Mutating a minibinder against DNA polymerase III subunit delta

The target was the delta subunit of DNA polymerase III from Rhodobacterales, or possibly a single domain of it. Its binding site was largely helical, mixing hydrophobic patches with many arginines.

Target sequence: MQDILSLLHTLKRPRLLIRAARIGAQDYQRTAHLPRLLGYGALPRTGPALMRLMEIEAELNARREASDAGYSIARHVELLVAMMGEARVLRSAGQT

Starting design, an 88-residue minibinder: SIEELEAEIMELFKRLFGLAKDEEKTEASFEGSEEEDEEALAKKSPRERMIERAAALAALAFVKARVAGSRRRLERLRRFLRRFLRAV

Structure prediction before any mutation:
């Protein structure tokens, strides 16, 4: 079975972004963030939400590496915050 | 307009992040420890540490202001960025 948390464990991004995201994840609220990131509507469950966030984040990171004009640092940090928050929830659910 | 305010902040933010990013191209693990980050920071000058801290906190403040939809938070952030960039 593919383990999304294992994929996240190997993920590396610029230290500045990770530091900002770690701070923001402390007060992450999925109802405040996910509509902006995934679209307004019913919120997905944690697993599907995290998979979608990773797809969007990977595309944005490719734009960062390409110096694409469409890259936004703020959007990148917001994605990483949500990914950290959803991963924490997913990890907690697996402990029971 | 709030759109013009966000565009100004984005431009100022690009300048600040460029100062930190060009001087700090190291990557960190998504789930890395704070201890690893502190070791990397210990090798930097006080000025470099100040710029990185300001960039990280400014990025987060921008996200929080946009999530809240708060023009006042955006205006305060713009003011901070202008003052900080002038001082460095």

All structures were computed, as was each mutation's effect on binding; nothing was measured. Each candidate was built on the baseline, the best design so far, and replaced it only by improving on it.

The first candidate, T26Y+E31Y, changed two binder loop residues. Thr26 shared a backbone hydrogen bond with target Arg15, and Glu31 formed a salt bridge with target Arg91. The variant showed essentially unchanged predicted binding and was not kept. Tyr26 preserved the backbone bond, while Tyr31 traded the salt bridge for contact with target Leu8 and His9, perhaps an even exchange.

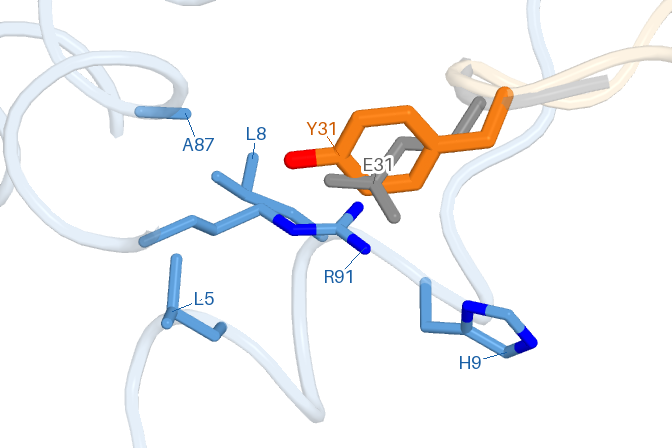
E31Y beside target Leu8, His9 and Arg91, with the old side chain gray, the new one orange and target residues blue. Each close-up shows one of several predicted models, with close polar atoms joined by dashes; the text follows the consensus of the predictions, so the two can differ.

E52I replaced a glutamate in the binder's fourth helix that only grazed target Arg15, Leu16 and Arg19. This variant was expected to bind far more strongly than the baseline, and took its place. Ile52 lay against target Arg19, while binder Glu23 gained a salt bridge to that arginine and binder Arg53 no longer held a like charge near it. An arginine's hydrocarbon stem can accept a nonpolar neighbor, so better packing and better charge pairing probably both contributed.

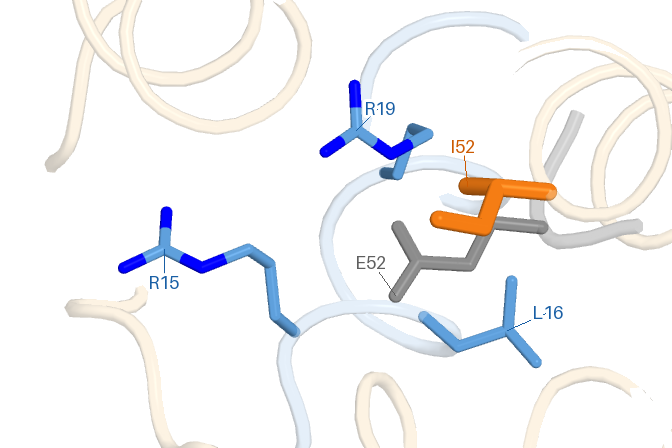
E52I with target Arg15, Leu16 and Arg19.

F30W enlarged a binder loop residue nestled among target Leu8, Leu11, Leu80, Met83 and Met84. With F30W, the binder was predicted to grip the target worse. Tryptophan kept the backbone hydrogen bond to target Leu11 but lost touch with Leu80, suggesting that the larger ring fitted this hydrophobic pocket less well.

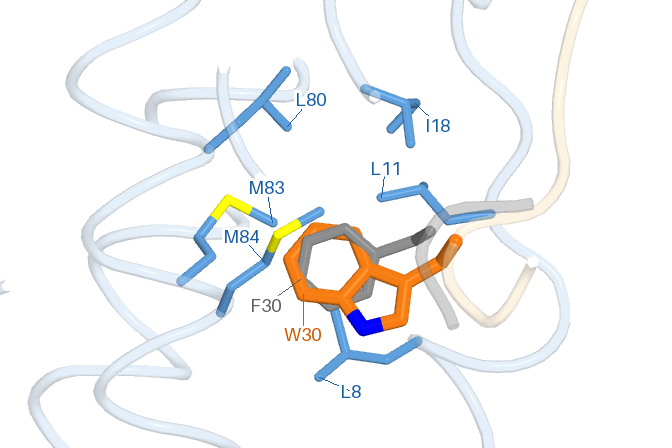
F30W among target Leu8, Leu11, Leu80, Met83 and Met84.

A28Y altered the binder's strand, where Ala28 bonded backbone to backbone with target Arg13 and touched Arg15 and Ile18. Following A28Y, the modelled complex was less stable. Tyrosine retained those contacts, but binder Glu23 lost its bridge to target Arg19, and binder Ala40 left target Arg15. The ring may have displaced its surroundings.

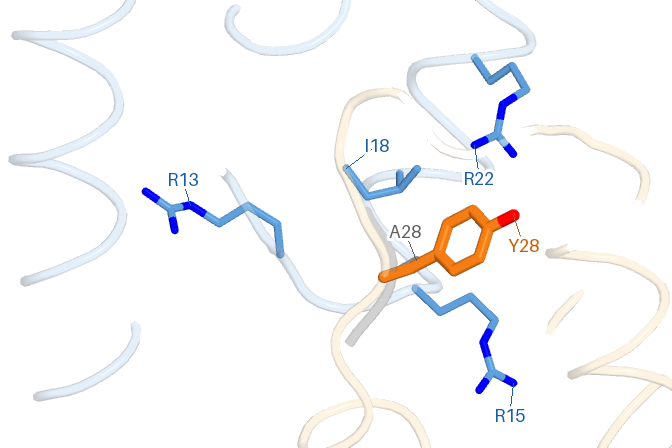
A28Y with target Arg13, Arg15, Ile18 and Arg22.

A28L put leucine in place of the same alanine, beside target Arg15 and Ile18. It rendered the binder less potent in predicted binding. The local contacts survived, but binder Ala40 again parted from target Arg15, which pointed to bulk as the likely problem.

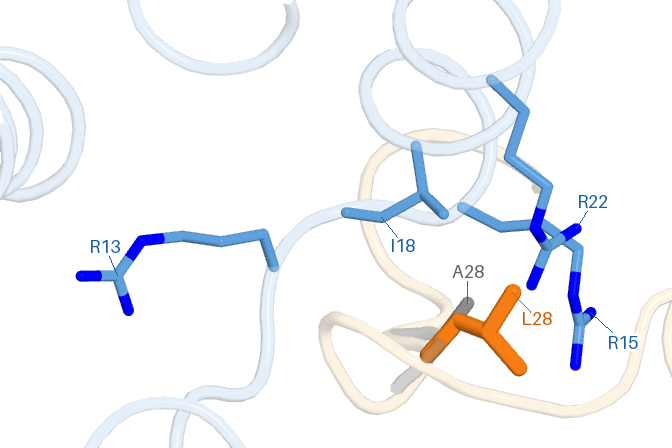
A28L with target Arg13, Arg15, Ile18 and Arg22.

M10E changed a methionine in the binder's first helix that had no consistent target contact in the baseline. The variant showed better computed binding and was carried forward. Glu10 hydrogen-bonded to target Ser72 and to the backbone of Ile73 and Ala74. These residues lay at the start of a helix, where exposed amide groups probably suited a carboxylate.

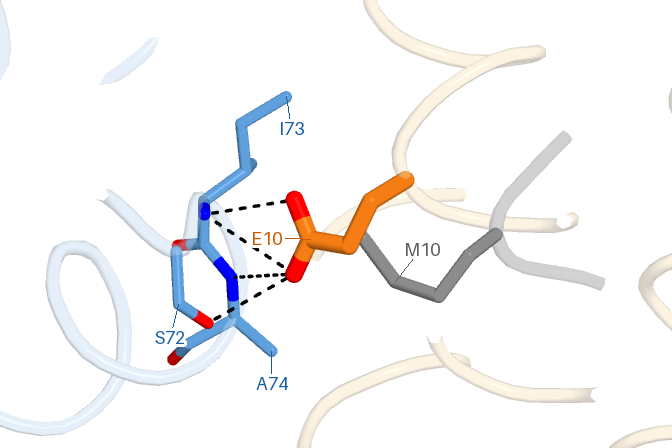
M10E with target Ser72, Ile73 and Ala74.

L60A shortened a leucine in the binder's fourth helix that rested on target Ile23 and Gly24. The variant was expected to bind more strongly, and became the baseline. Ala60 touched only target Ile23, but binder Ala20 reached target Leu16, and binder Glu24 formed a salt bridge with target Arg15. Less bulk may have let the binder settle more comfortably.

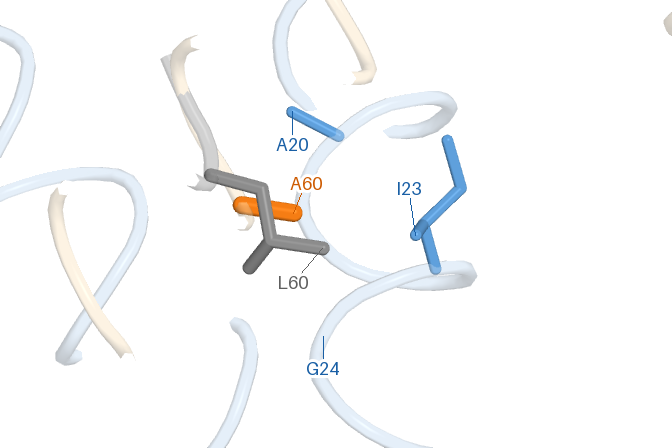
L60A with target Ala20, Ile23 and Gly24.

E27Y replaced a binder strand residue lying along target Lys12 and Arg13. With E27Y, the predicted grip was about the same, so the baseline stood. Tyrosine added contact with target Pro14 and a hydrogen bond to target Arg64, gains possibly offset by removing a negative charge from a basic neighborhood.

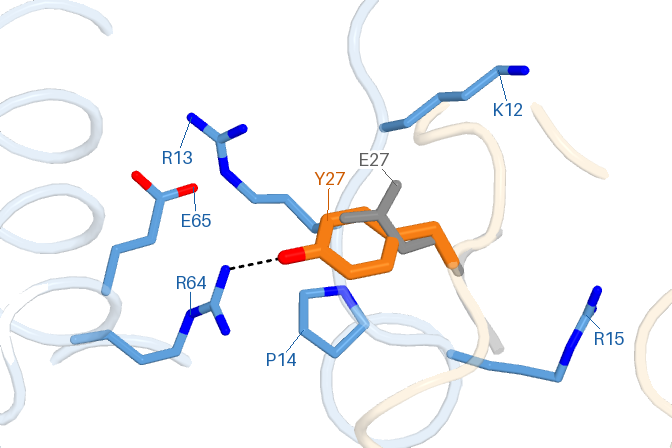
E27Y with target Lys12, Arg13, Pro14 and Arg64.

V67M lengthened a residue in the binder's fourth helix that met target Ala32, His33 and Arg36. Following this mutation, the complex was computed to be less stable. Methionine reached the same partners, so it may have paid the cost of ordering a flexible chain for little return.

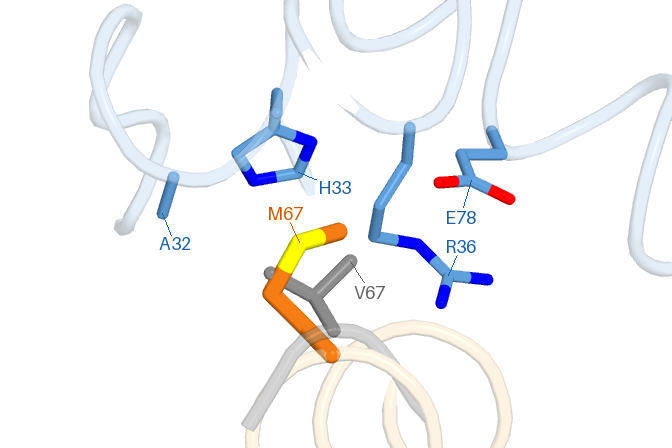
V67M with target Ala32, His33 and Arg36.

A28V returned to the binder alanine next to target Arg13, Arg15 and Ile18. It left the binder neither more nor less potent in predicted binding, and alanine stayed. Valine made the same contacts and was apparently compact enough to be tolerated.

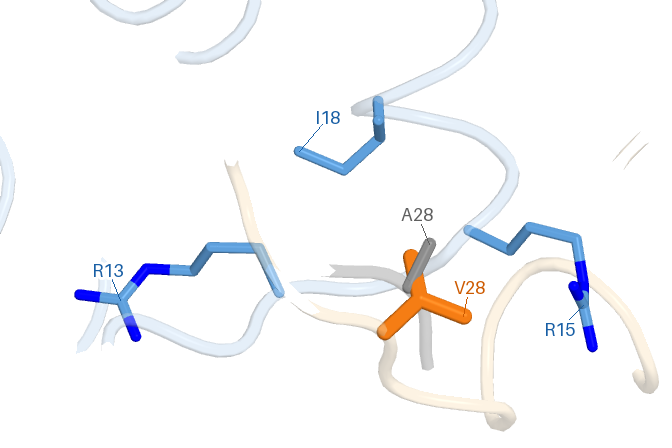
A28V with target Arg13, Arg15 and Ile18.

A28Y was then tried on the updated baseline, where alanine still touched target Arg15 and Ile18. The variant showed poorer predicted binding. Tyr28 held the backbone bond to target Arg13 but lost Ile18, again consistent with limited room.

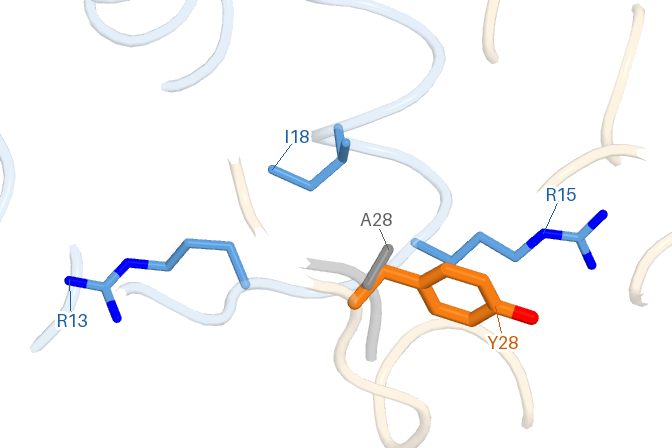
A28Y with target Arg13, Arg15 and Ile18.

E31Y+A60Y changed binder Glu31, which touched target Leu8 and His9 and paired with Arg91, along with binder Ala60, which touched target Ile23. The variant was expected to bind far more weakly than the baseline. Tyr31 kept its neighbors without the salt bridge, while Tyr60 spread over target Ile23, Gly24 and Asp27, hydrogen-bonding to the aspartate. Crowding at position 60 seemed the likelier cause, since E31Y had been tolerated in an earlier pair, but neither mutation was tested alone.

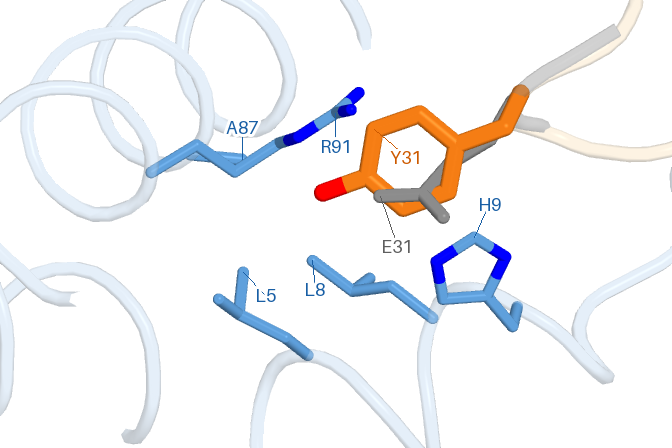
E31Y with target Leu8, His9 and Arg91.

A28D+F62W altered the binder's strand alanine, beside target Arg15 and Ile18, and its fourth-helix Phe62, which leaned on target Ala74. With both mutations, the modelled binder gripped the target worse. Asp28 gained a salt bridge to target Arg15 but lost Ile18, and Trp62 still met target Ala74. Either charge near a hydrophobic patch or the larger ring could have been responsible.

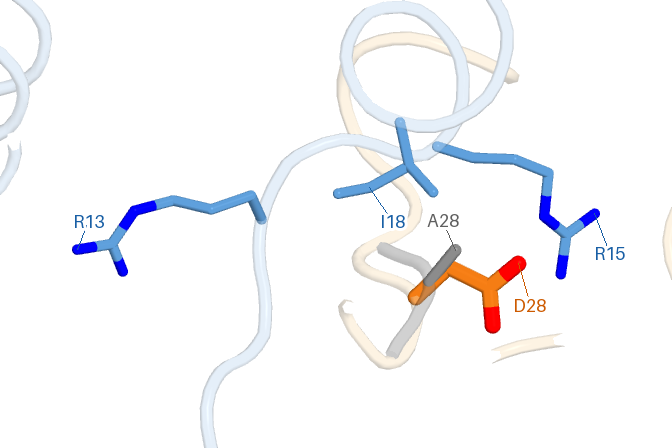
A28D with target Arg13, Arg15 and Ile18.

A60S added a hydroxyl to the binder alanine facing target Ile23. Following A60S, the predicted complex was less stable. Serine kept that contact and hydrogen-bonded to the backbone of target Gly24, which perhaps did not repay the cost of stripping water from the hydroxyl.

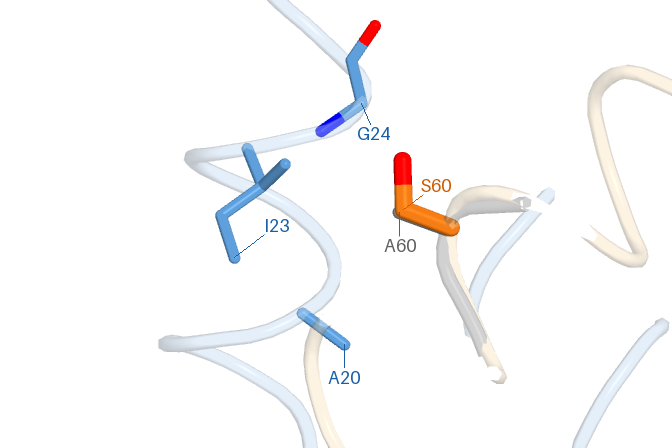
A60S with target Ala20, Ile23 and Gly24.

E31L replaced the binder loop glutamate that bridged to target Arg91 and touched Leu8 and His9. It rendered the binder about equally potent in computed binding and was not adopted. Leucine gave up the bridge but stayed against target Leu8 and His9, where nonpolar contact may have compensated.

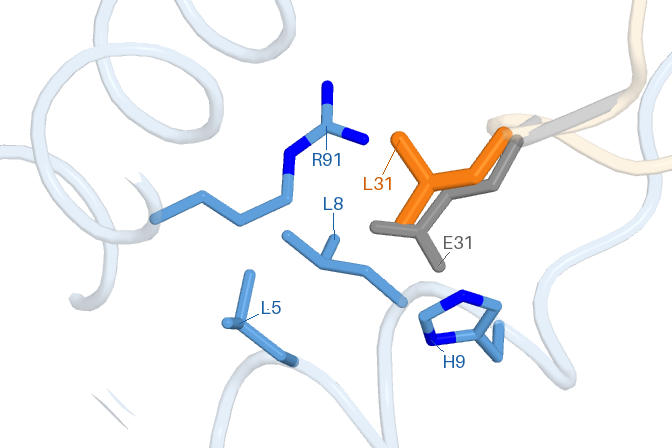
E31L with target Leu5, Leu8, His9 and Arg91.

R66F removed a positive charge in the binder's fourth helix that sat close to target Arg36. The variant showed poorer predicted binding. Phe66 lay against target Arg36 and Ala74, and the apparent repulsion was gone, so the contacts did not explain the result.

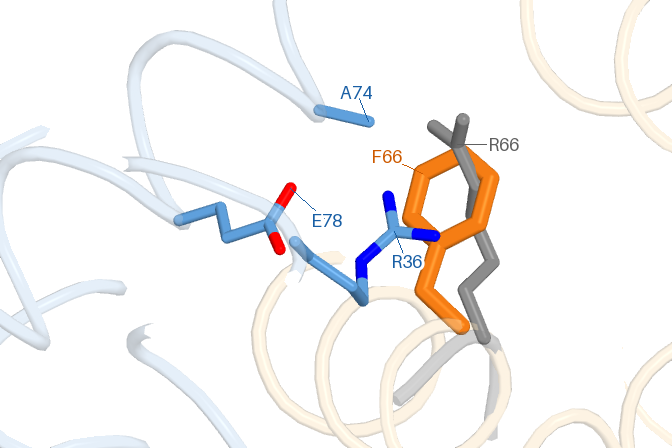
R66F with target Arg36, Ala74 and Glu78.

F13L+L57H changed Phe13 in the binder's first helix, which touched target Ile73, and Leu57 in its fourth, which touched target Ile23. The variant was expected to bind more strongly than the baseline, and both mutations were kept. Each new residue retained its partner, while binder Glu10 regained hydrogen bonds to target Ser72 and Ile73. Those bonds had also returned in weaker candidates, so the reason was unclear, and neither mutation could be credited alone.

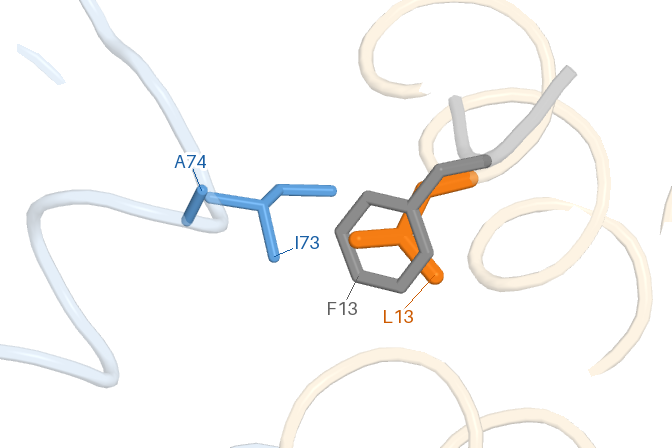
F13L with target Ile73 and Ala74.

E27L revisited the binder strand glutamate alongside target Lys12 and Arg13. With E27L, the binder was predicted to grip about as well, and glutamate remained. Leucine added contact with target Pro14, as tyrosine had, suggesting that extra packing here was worth little.

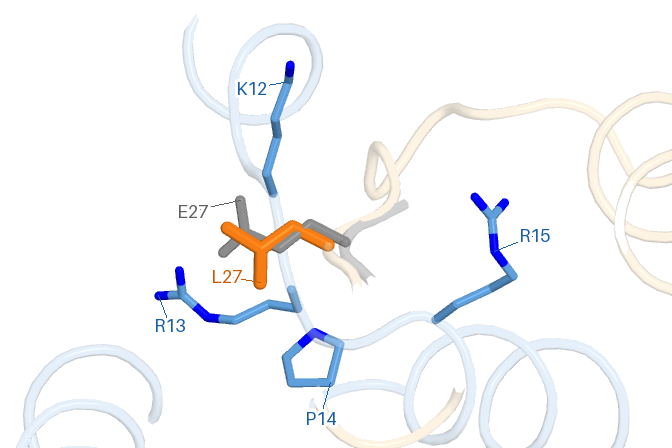
E27L with target Lys12, Arg13 and Pro14.

A40G removed a methyl group in the binder's third helix that touched target Arg15. Following A40G, the modelled complex was about equally stable, leaving the baseline in place. Glycine scarcely reached target Arg15 or Arg19, and binder Asp37 lost its salt bridge to target Arg15, so these interactions seemed dispensable.

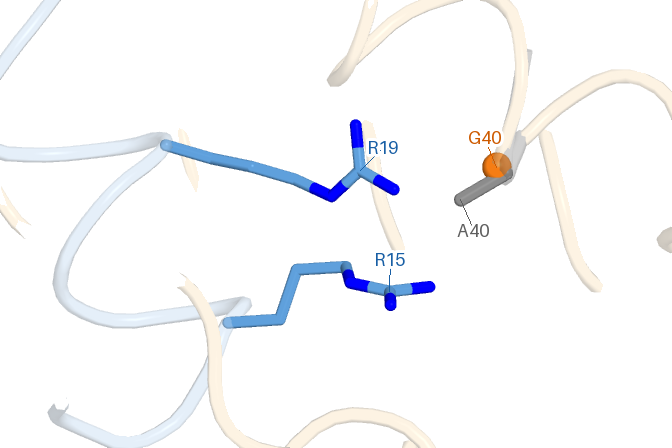
A40G with target Arg15 and Arg19.

The best design overall carried M10E+F13L+E52I+L57H+L60A. It was predicted to bind far better than the start, with a confidently modelled interface.

Final sequence: SIEELEAEIEELLKRLFGLAKDEEKTEASFEGSEEEDEEALAKKSPRERMIIRAAAHAAAAFVKARVAGSRRRLERLRRFLRRFLRAV

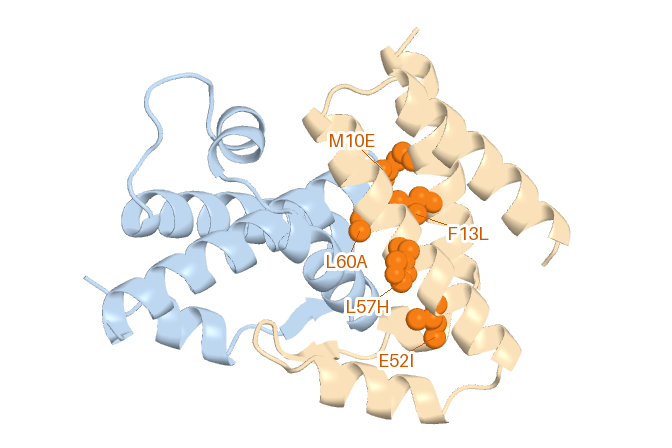
The whole final complex, with the target pale blue, the binder pale orange and side chains that differ from the start as orange spheres.

Against this target, the predictions favored isoleucine at binder position 52 against target Arg19, glutamate at binder position 10 facing target Ser72 to Ala74, and a small nonpolar residue at binder position 60 beside target Ile23. Binder Leu13 and His57 were favored as a pair. The modelled interface also rested on binder Phe30 in its hydrophobic pocket, a compact Val67, and backbone pairing around a small residue, alanine or valine, at position 28. Binder Phe17 covered target Leu16, Leu17 and Ile73, and binder Glu23 and Asp37 paired with target arginines, though these positions were never varied.

Binder positions 27, 31 and 40 tolerated the mutations tried singly, without gain. The predictions argued against bulky residues at 28, serine or large side chains at 60, tryptophan at 30, phenylalanine at 66 and methionine at 67. On the whole, they favored side chains matched to the available space and polarity over those that simply touched more of the target.